Binder design against a cupin domain protein from Planctomycetaceae

Target sequence: MSIPHSQPGELVNVQPLGDALTSQKTYTISKTDDLELIRLILPAGKIIPTHRTPGQITVQCIEGQVLFSTMGQELNLEAGQLLFLLPGVPHSVQAVTDSSLLLTLVLQHK

Starting binder: DSAEEVYLEMKELMKTAENPYELIFAAYDAIMEFIKNNEVSEEEIKELEDYFYEVLDLFYKEKYGQNQ

Backbone model:
Amino acid sequence: MSIPHSQPGELVNVQPLGDALTSQKTYTISKTDDLELIRLILPAGKIIPTHRTPGQITVQCIEGQVLFSTMGQELNLEAGQLLFLLPGVPHSVQAVTDSSLLLTLVLQHK
Amino acid sequence: DSAEEVYLEMKELMKTAENPYELIFAAYDAIMEFIKNNEVSEEEIKELEDYFYEVLDLFYKEKYGQNQ
Repeated sequence: MSIPHSQPGELVNVQPLGDALTSQKTYTISKTDDLELIRLILPAGKIIPTHRTPGQITVQCIEGQVLFSTMGQELNLEAGQLLFLLPGVPHSVQAVTDSSLLLTLVLQHK
Repeated sequence: DSAEEVYLEMKELMKTAENPYELIFAAYDAIMEFIKNNEVSEEEIKELEDYFYEVLDLFYKEKYGQNQ
């Protein structure tokens, strides 16, 4: 069962989940025609295999630490750090510790 | 159990996934479970990879109106 989506103008709490992280699953925070907000839940060792998104993406580490591989480099993305990618750029993620990320998917409608 | 059966499973998973990352997690888990429980050839691994990307592309197209 999915979590009810947040509405425009509502505050969304994106603080670290802490001990609750491993009992939570990845979920959509909200989706519009132009973007989707997703909280990724990545227990230590979890892998998102190489993939790409049709639009731009932002990836913010809220808690923990992940290896983010893209464009021929491996980046150590830690809490408090963010990166973004242009459309179609391949990337993969491996959680080093229990981690959660805030993603924004930019959707193309042209 | 075969790579084609895993493909059909991934097609079913895309019906319930709320976002692309739910689909990625569920589909990748299905692939890894198949590999864990079977003797899987290099050709079958390639097929599973192709199926994974096909399903993800189809999900974006059908659920988001997006092409990759």

All structures and binding effects described here are inferred by computation, not observed in experiments.

Candidate 1. The starting binder is the first reference, the design to beat. Its F25, in helix 2, rests against target T26, L40, L42, K46 and I48. Which way does binding move with F25A?

Prediction: Upward. The backbone of A25 hydrogen-bonds to target K46. Binder Y21 now also reaches target T53 and I57 and hydrogen-bonds to H91, while binder Q68 leaves target R52 and P54. Removing the ring may let helix 2 settle more closely. This becomes the reference.

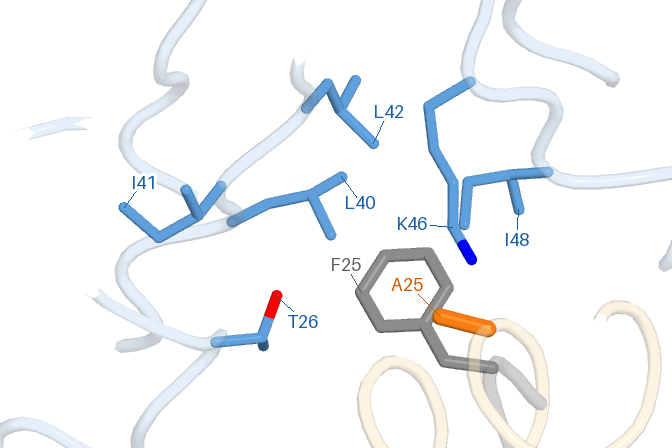
F25A, with the old side chain in gray, the new one in orange, and target residues including L40, K46 and I48 in blue. The close-ups each come from a single predicted structure, whose polar contacts are dashed; the text goes by what most predictions agree on, which may be fewer bonds.

Candidate 2. Binder Y21, in helix 2, lies among target L40, I48, T53, I57, L103 and L105 and hydrogen-bonds to H51 and H91. Is Y21D likely to hurt the interaction?

Prediction: Yes, severely. D21 keeps only the contact with target L103. A short, charged side chain probably cannot fill this largely hydrophobic pocket and is costly to bury.

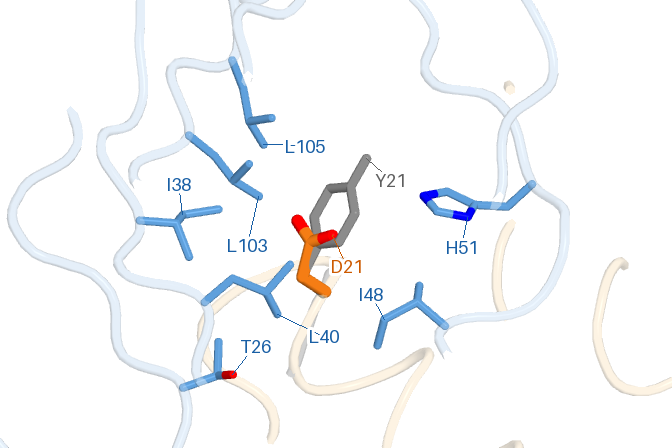
Y21D with target residues including L40, H51 and L103.

Candidate 3. Does Y21S, which puts a small, neutral residue in the same pocket, cost any binding?

Prediction: Yes, a great deal. S21 only grazes target T26, I38, L40 and L103, and binder A25 loses its hydrogen bond. Since serine also fares badly, the missing ring and its far-reaching hydroxyl likely matter beyond any effect of charge.

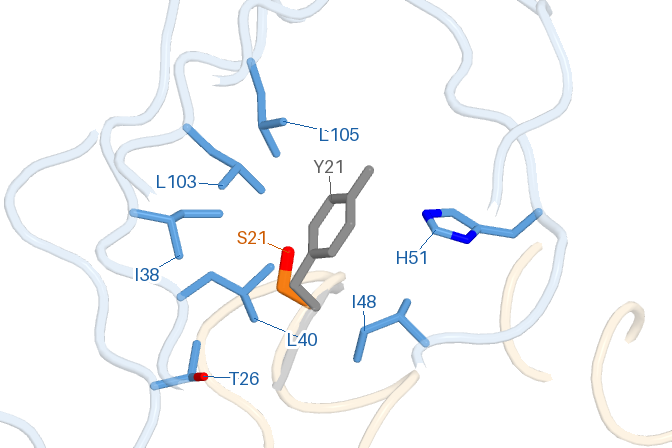
Y21S with target residues including T26, I38, L40 and L103.

Candidate 4. Binder Y60, in helix 3, and Q66, in the tail, both touch target P54, and Q66 hydrogen-bonds to the backbone of target Q108. Could Y60W/Q66V cost the binder some grip?

Prediction: No, the grip tightens. W60 covers target T53 and P54, V66 lies against P54 and Q108 without the hydrogen bond, and binder Q68 bonds to the backbone of target R52. More nonpolar surface around the proline may help, though neither mutation can be credited alone. The reference is now F25A/Y60W/Q66V.

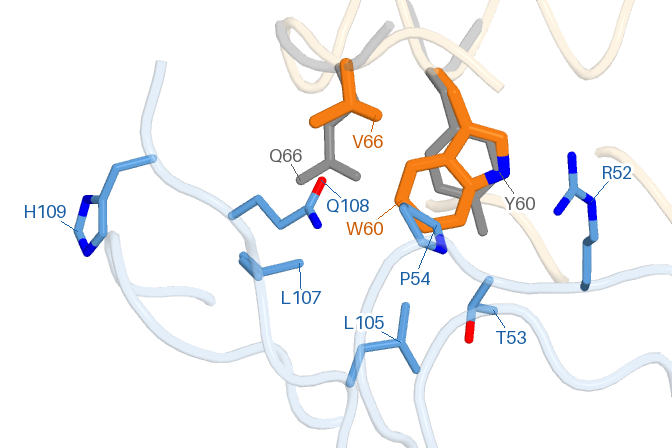
Y60W/Q66V with target residues including T53, P54 and Q108.

Candidate 5. Binder D29, in helix 2, forms a salt bridge with target K46. Would D29Y be preferred over the reference?

Prediction: No, the reference binds better. Y29 finds no lasting partner, and binder E18, Y21 and I24 each lose a contact. A neutral ring cannot replace the charge pair, which may help hold the helix in place.

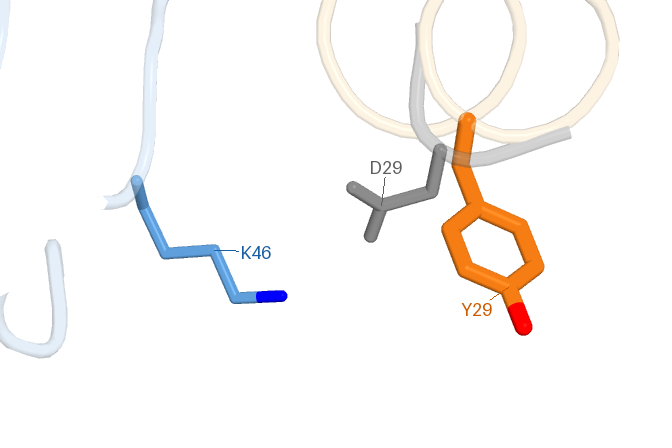
D29Y with target K46.

Candidate 6. Binder F52, in helix 3, leans on target P49. What is the binding outcome of F52I?

Prediction: A large reduction. I52 makes no consistent contact with the target. Aromatic faces pair well with proline rings, and the shorter, branched isoleucine probably cannot reach.

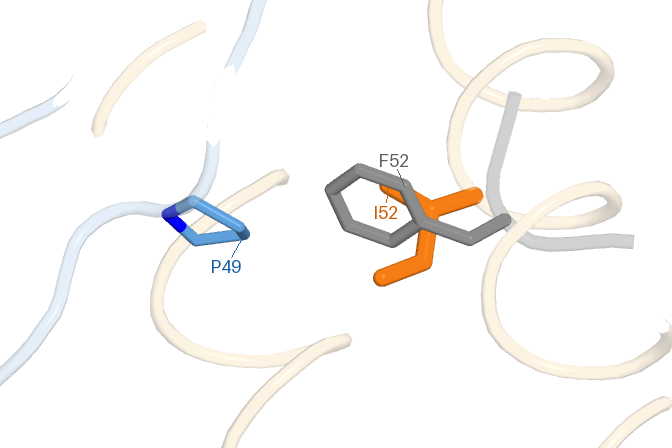
F52I with target P49.

Candidate 7. Binder I24, in helix 2, fits against target I48, P49 and H51, while Q68, at the tail's end, bonds to the backbone of target R52. Which way does binding move with I24H/Q68Y?

Prediction: Sharply downward. H24 keeps those neighbors and adds hydrogen bonds to H51 and the P49 backbone. Y68 touches target R52 and P54 and bonds to the P54 backbone, while binder E18 loses its backbone bond to target T28. The contacts do not readily explain the drop. Burying a polar histidine may be costly, but either mutation could be responsible.

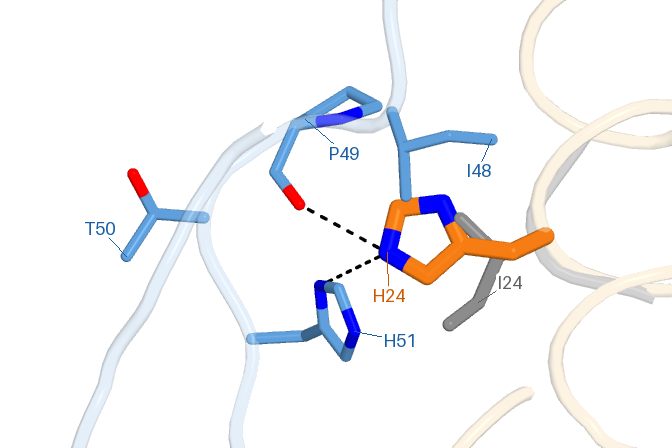
I24H with target I48, P49, T50 and H51.

Candidate 8. Binder L8, in helix 1, has no stable contact with the target. Is L8K likely to hurt the interaction?

Prediction: No, it stays about the same. K8 also makes none, so its charge presumably lies too far away to matter.

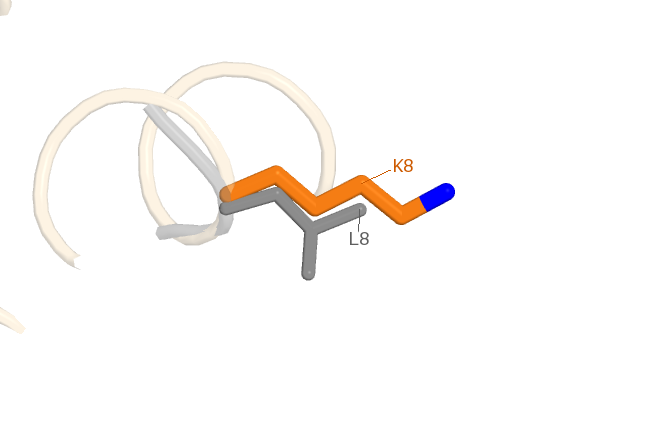
L8K, with no target residue close enough to draw.

Candidate 9. Binder D29 pairs with target K46, and L56, in helix 3, just brushes target H51. Does D29E/L56A cost any binding?

Prediction: Yes, binding weakens. E29 keeps the salt bridge, but A56 is out of contact. Binder I24, Y53 and Q68 lose their contacts with target P49, T50 (the close packing) and R52, respectively. L56 may support neighboring side chains, although the longer glutamate could also shift the fit.

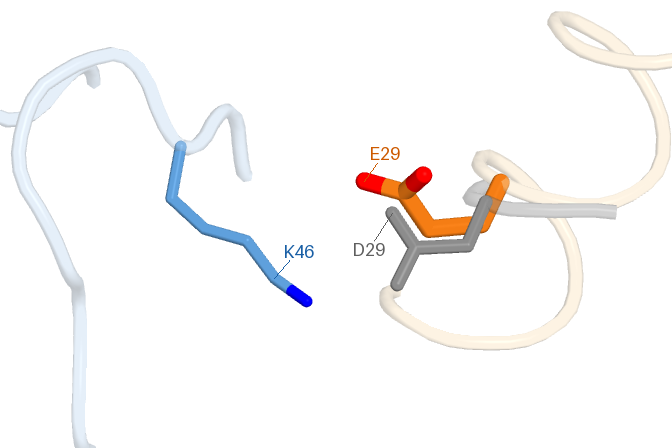
D29E with target K46.

Candidate 10. Along helix 3 from binder L56, Y64 lies against target K31, E36 and L107 and hydrogen-bonds to E36. Could L56G/Y64Q cost the binder some grip?

Prediction: Yes, the grip loosens greatly. Q64 keeps only the hydrogen bond, and G56 is out of contact. Binder V66 picks up target L107, but binder I24, Y53 and Q68 each lose a contact. Both the lost ring and a helix-destabilizing glycine may contribute.

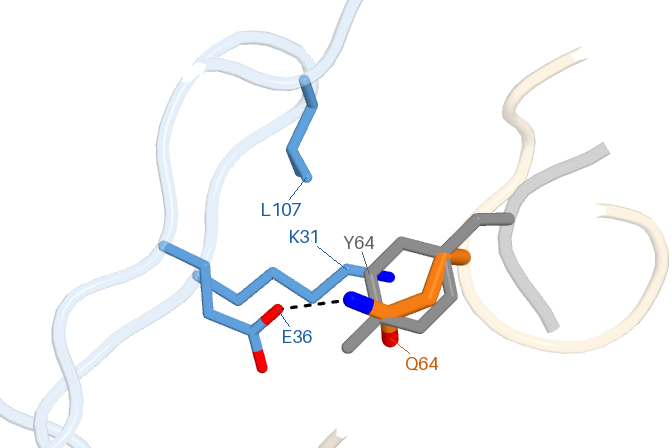
Y64Q with target K31, E36 and L107.

Candidate 11. Binder K61, in helix 3, does not engage the target. Would K61L be preferred over the reference?

Prediction: No, neither binds clearly better. L61 also stays clear of the target. Binder Q68 loses its bond to target R52, suggesting that this bond contributes little.

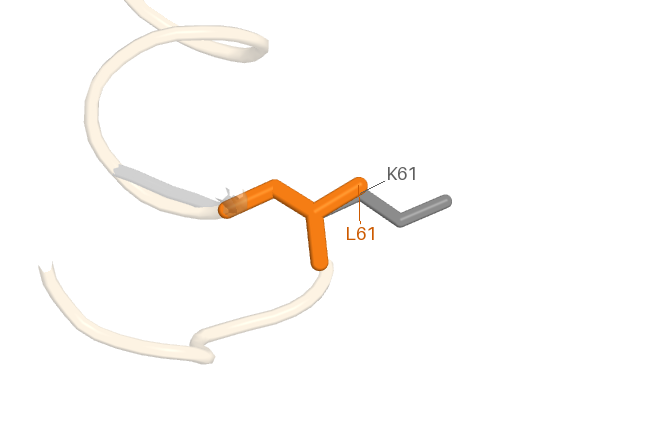
K61L, with no target residue near enough to show.

Candidate 12. Neither binder A26, in helix 2, nor V40, in a loop, keeps contact with the target. What is the binding outcome of A26L/V40A?

Prediction: No meaningful shift. The new side chains remain off the interface, which probably explains why their size makes little difference.

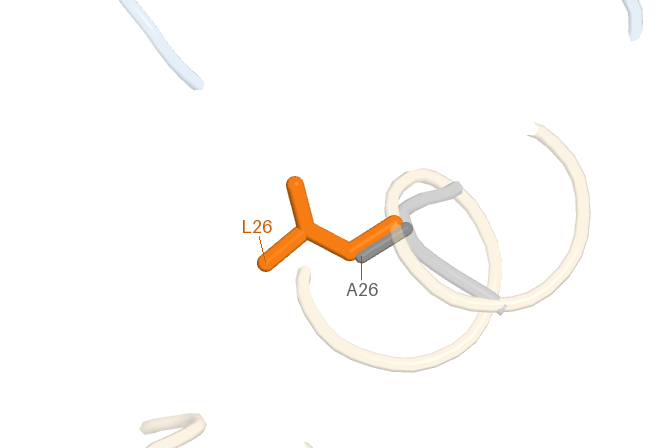
A26L, with no target residue within drawing range.

Candidate 13. Binder I24 sits against target I48, P49 and H51. Which way does binding move with I24R?

Prediction: Far downward. The complex can no longer be modelled in a reliable arrangement, so its contacts are uncertain. A long, charged side chain likely does not suit this snug, mostly nonpolar site.

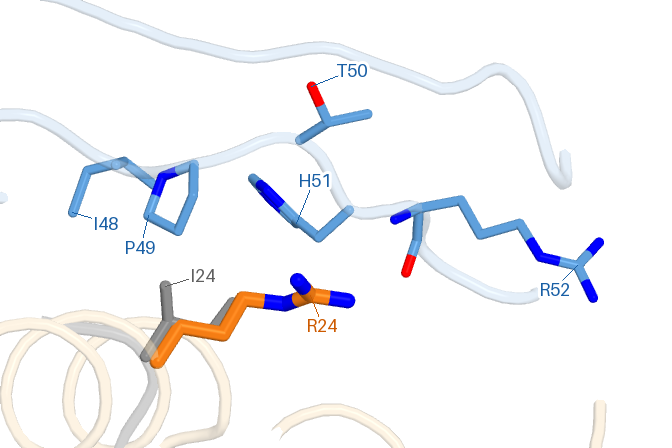
I24R laid onto the earlier design's pose, with target residues including I48, P49 and H51.

Candidate 14. Binder D1, at the flexible start of the chain, has no regular target partner. Is D1Q likely to hurt the interaction?

Prediction: No, it probably stays the same. Q1 has no partner either, so the lost charge appears unimportant.

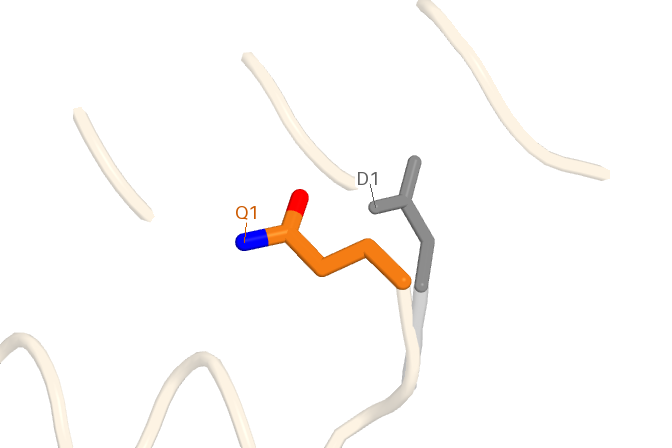
D1Q, with no target residue close enough to draw.

Candidate 15. Binder A3 and M14, both in helix 1, lie outside the interface. Does A3V/M14K cost any binding?

Prediction: No, binding holds. Neither new residue engages the target. Binder D29 gains some packing against target K46, with no evident benefit.

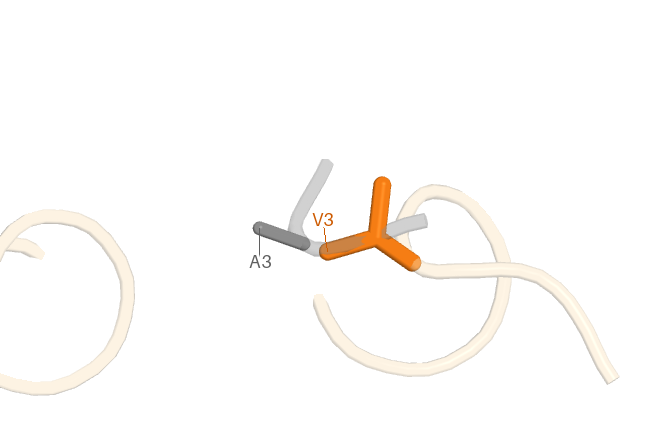
A3V, with the old binder laid onto the new pose and no target residue near enough to show.

Candidate 16. In helix 2, binder I24 touches target I48, P49 and H51, and Y28 covers target I47 and P49. Could I24N/Y28V cost the binder some grip?

Prediction: Yes, the grip loosens. N24 retains only I48, and V28 only P49. Binder E22 gains target T26, but binder E18 and Y21 each lose a contact. Thinner nonpolar cover over target residues 47 to 51 is a plausible cause, though the two mutations cannot be separated.

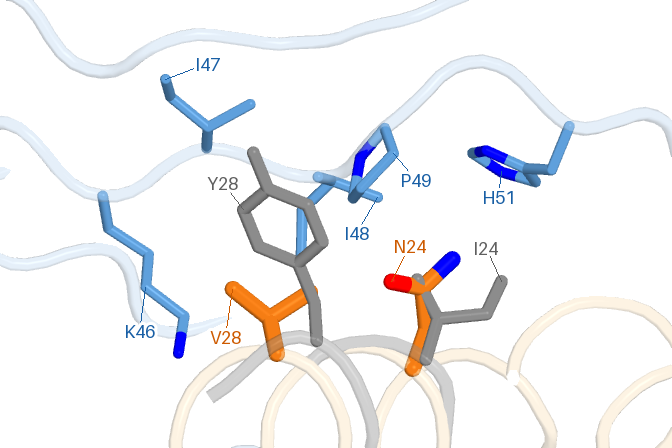
I24N/Y28V with target residues including I47, I48, P49 and H51.

Candidate 17. Binder Y21 fills the pocket by target H51 and H91, and Y64 meets target K31, E36 and L107. Would Y21S/Y64Q be preferred over the reference?

Prediction: No, the reference binds far better. S21 and Q64 only skim the target, and binder I24, Y53 and Q68 each lose a contact. Y21S alone is very damaging in candidate 3, so the share due to Y64Q is unknown.

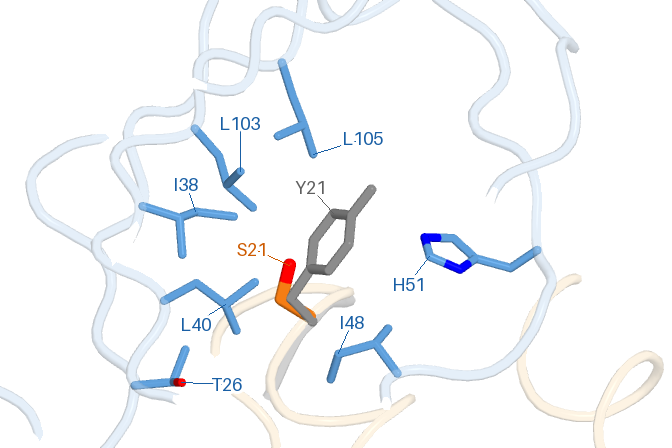
Y21S with target residues including I38, L40, H51 and L103.

The best design overall is candidate 4, which carries F25A/Y60W/Q66V. Its modelled interface is confident, and it is predicted to bind far better than the start.

Final binder: DSAEEVYLEMKELMKTAENPYELIAAAYDAIMEFIKNNEVSEEEIKELEDYFYEVLDLFWKEKYGVNQ

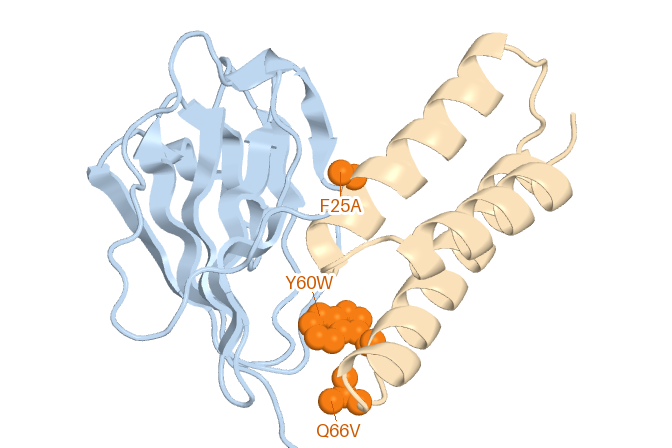
The final complex, with the target pale blue, the binder pale orange and side chains that differ from the start as orange spheres.

The predictions favor a binder that fills the target's hydrophobic pocket with Y21, whose hydrogen bonds reach target H51 and H91. They also favor nonpolar cover around target P49, from I24, aromatic F52 and probably Y28. Small A25 is preferred to phenylalanine, and acidic D29 complements target K46. W60 and V66 are favored as a pair around target P54. Binder L56 and Y64 seem worth keeping, although they are only changed alongside other mutations.

The predictions argue against short polar residues at binder position 21, arginine and perhaps other polar residues at 24, and giving up the charge at 29 or the ring at 52. Extra hydrogen bonds do not guarantee better predicted binding, and the mutations tried away from the interface leave it about the same.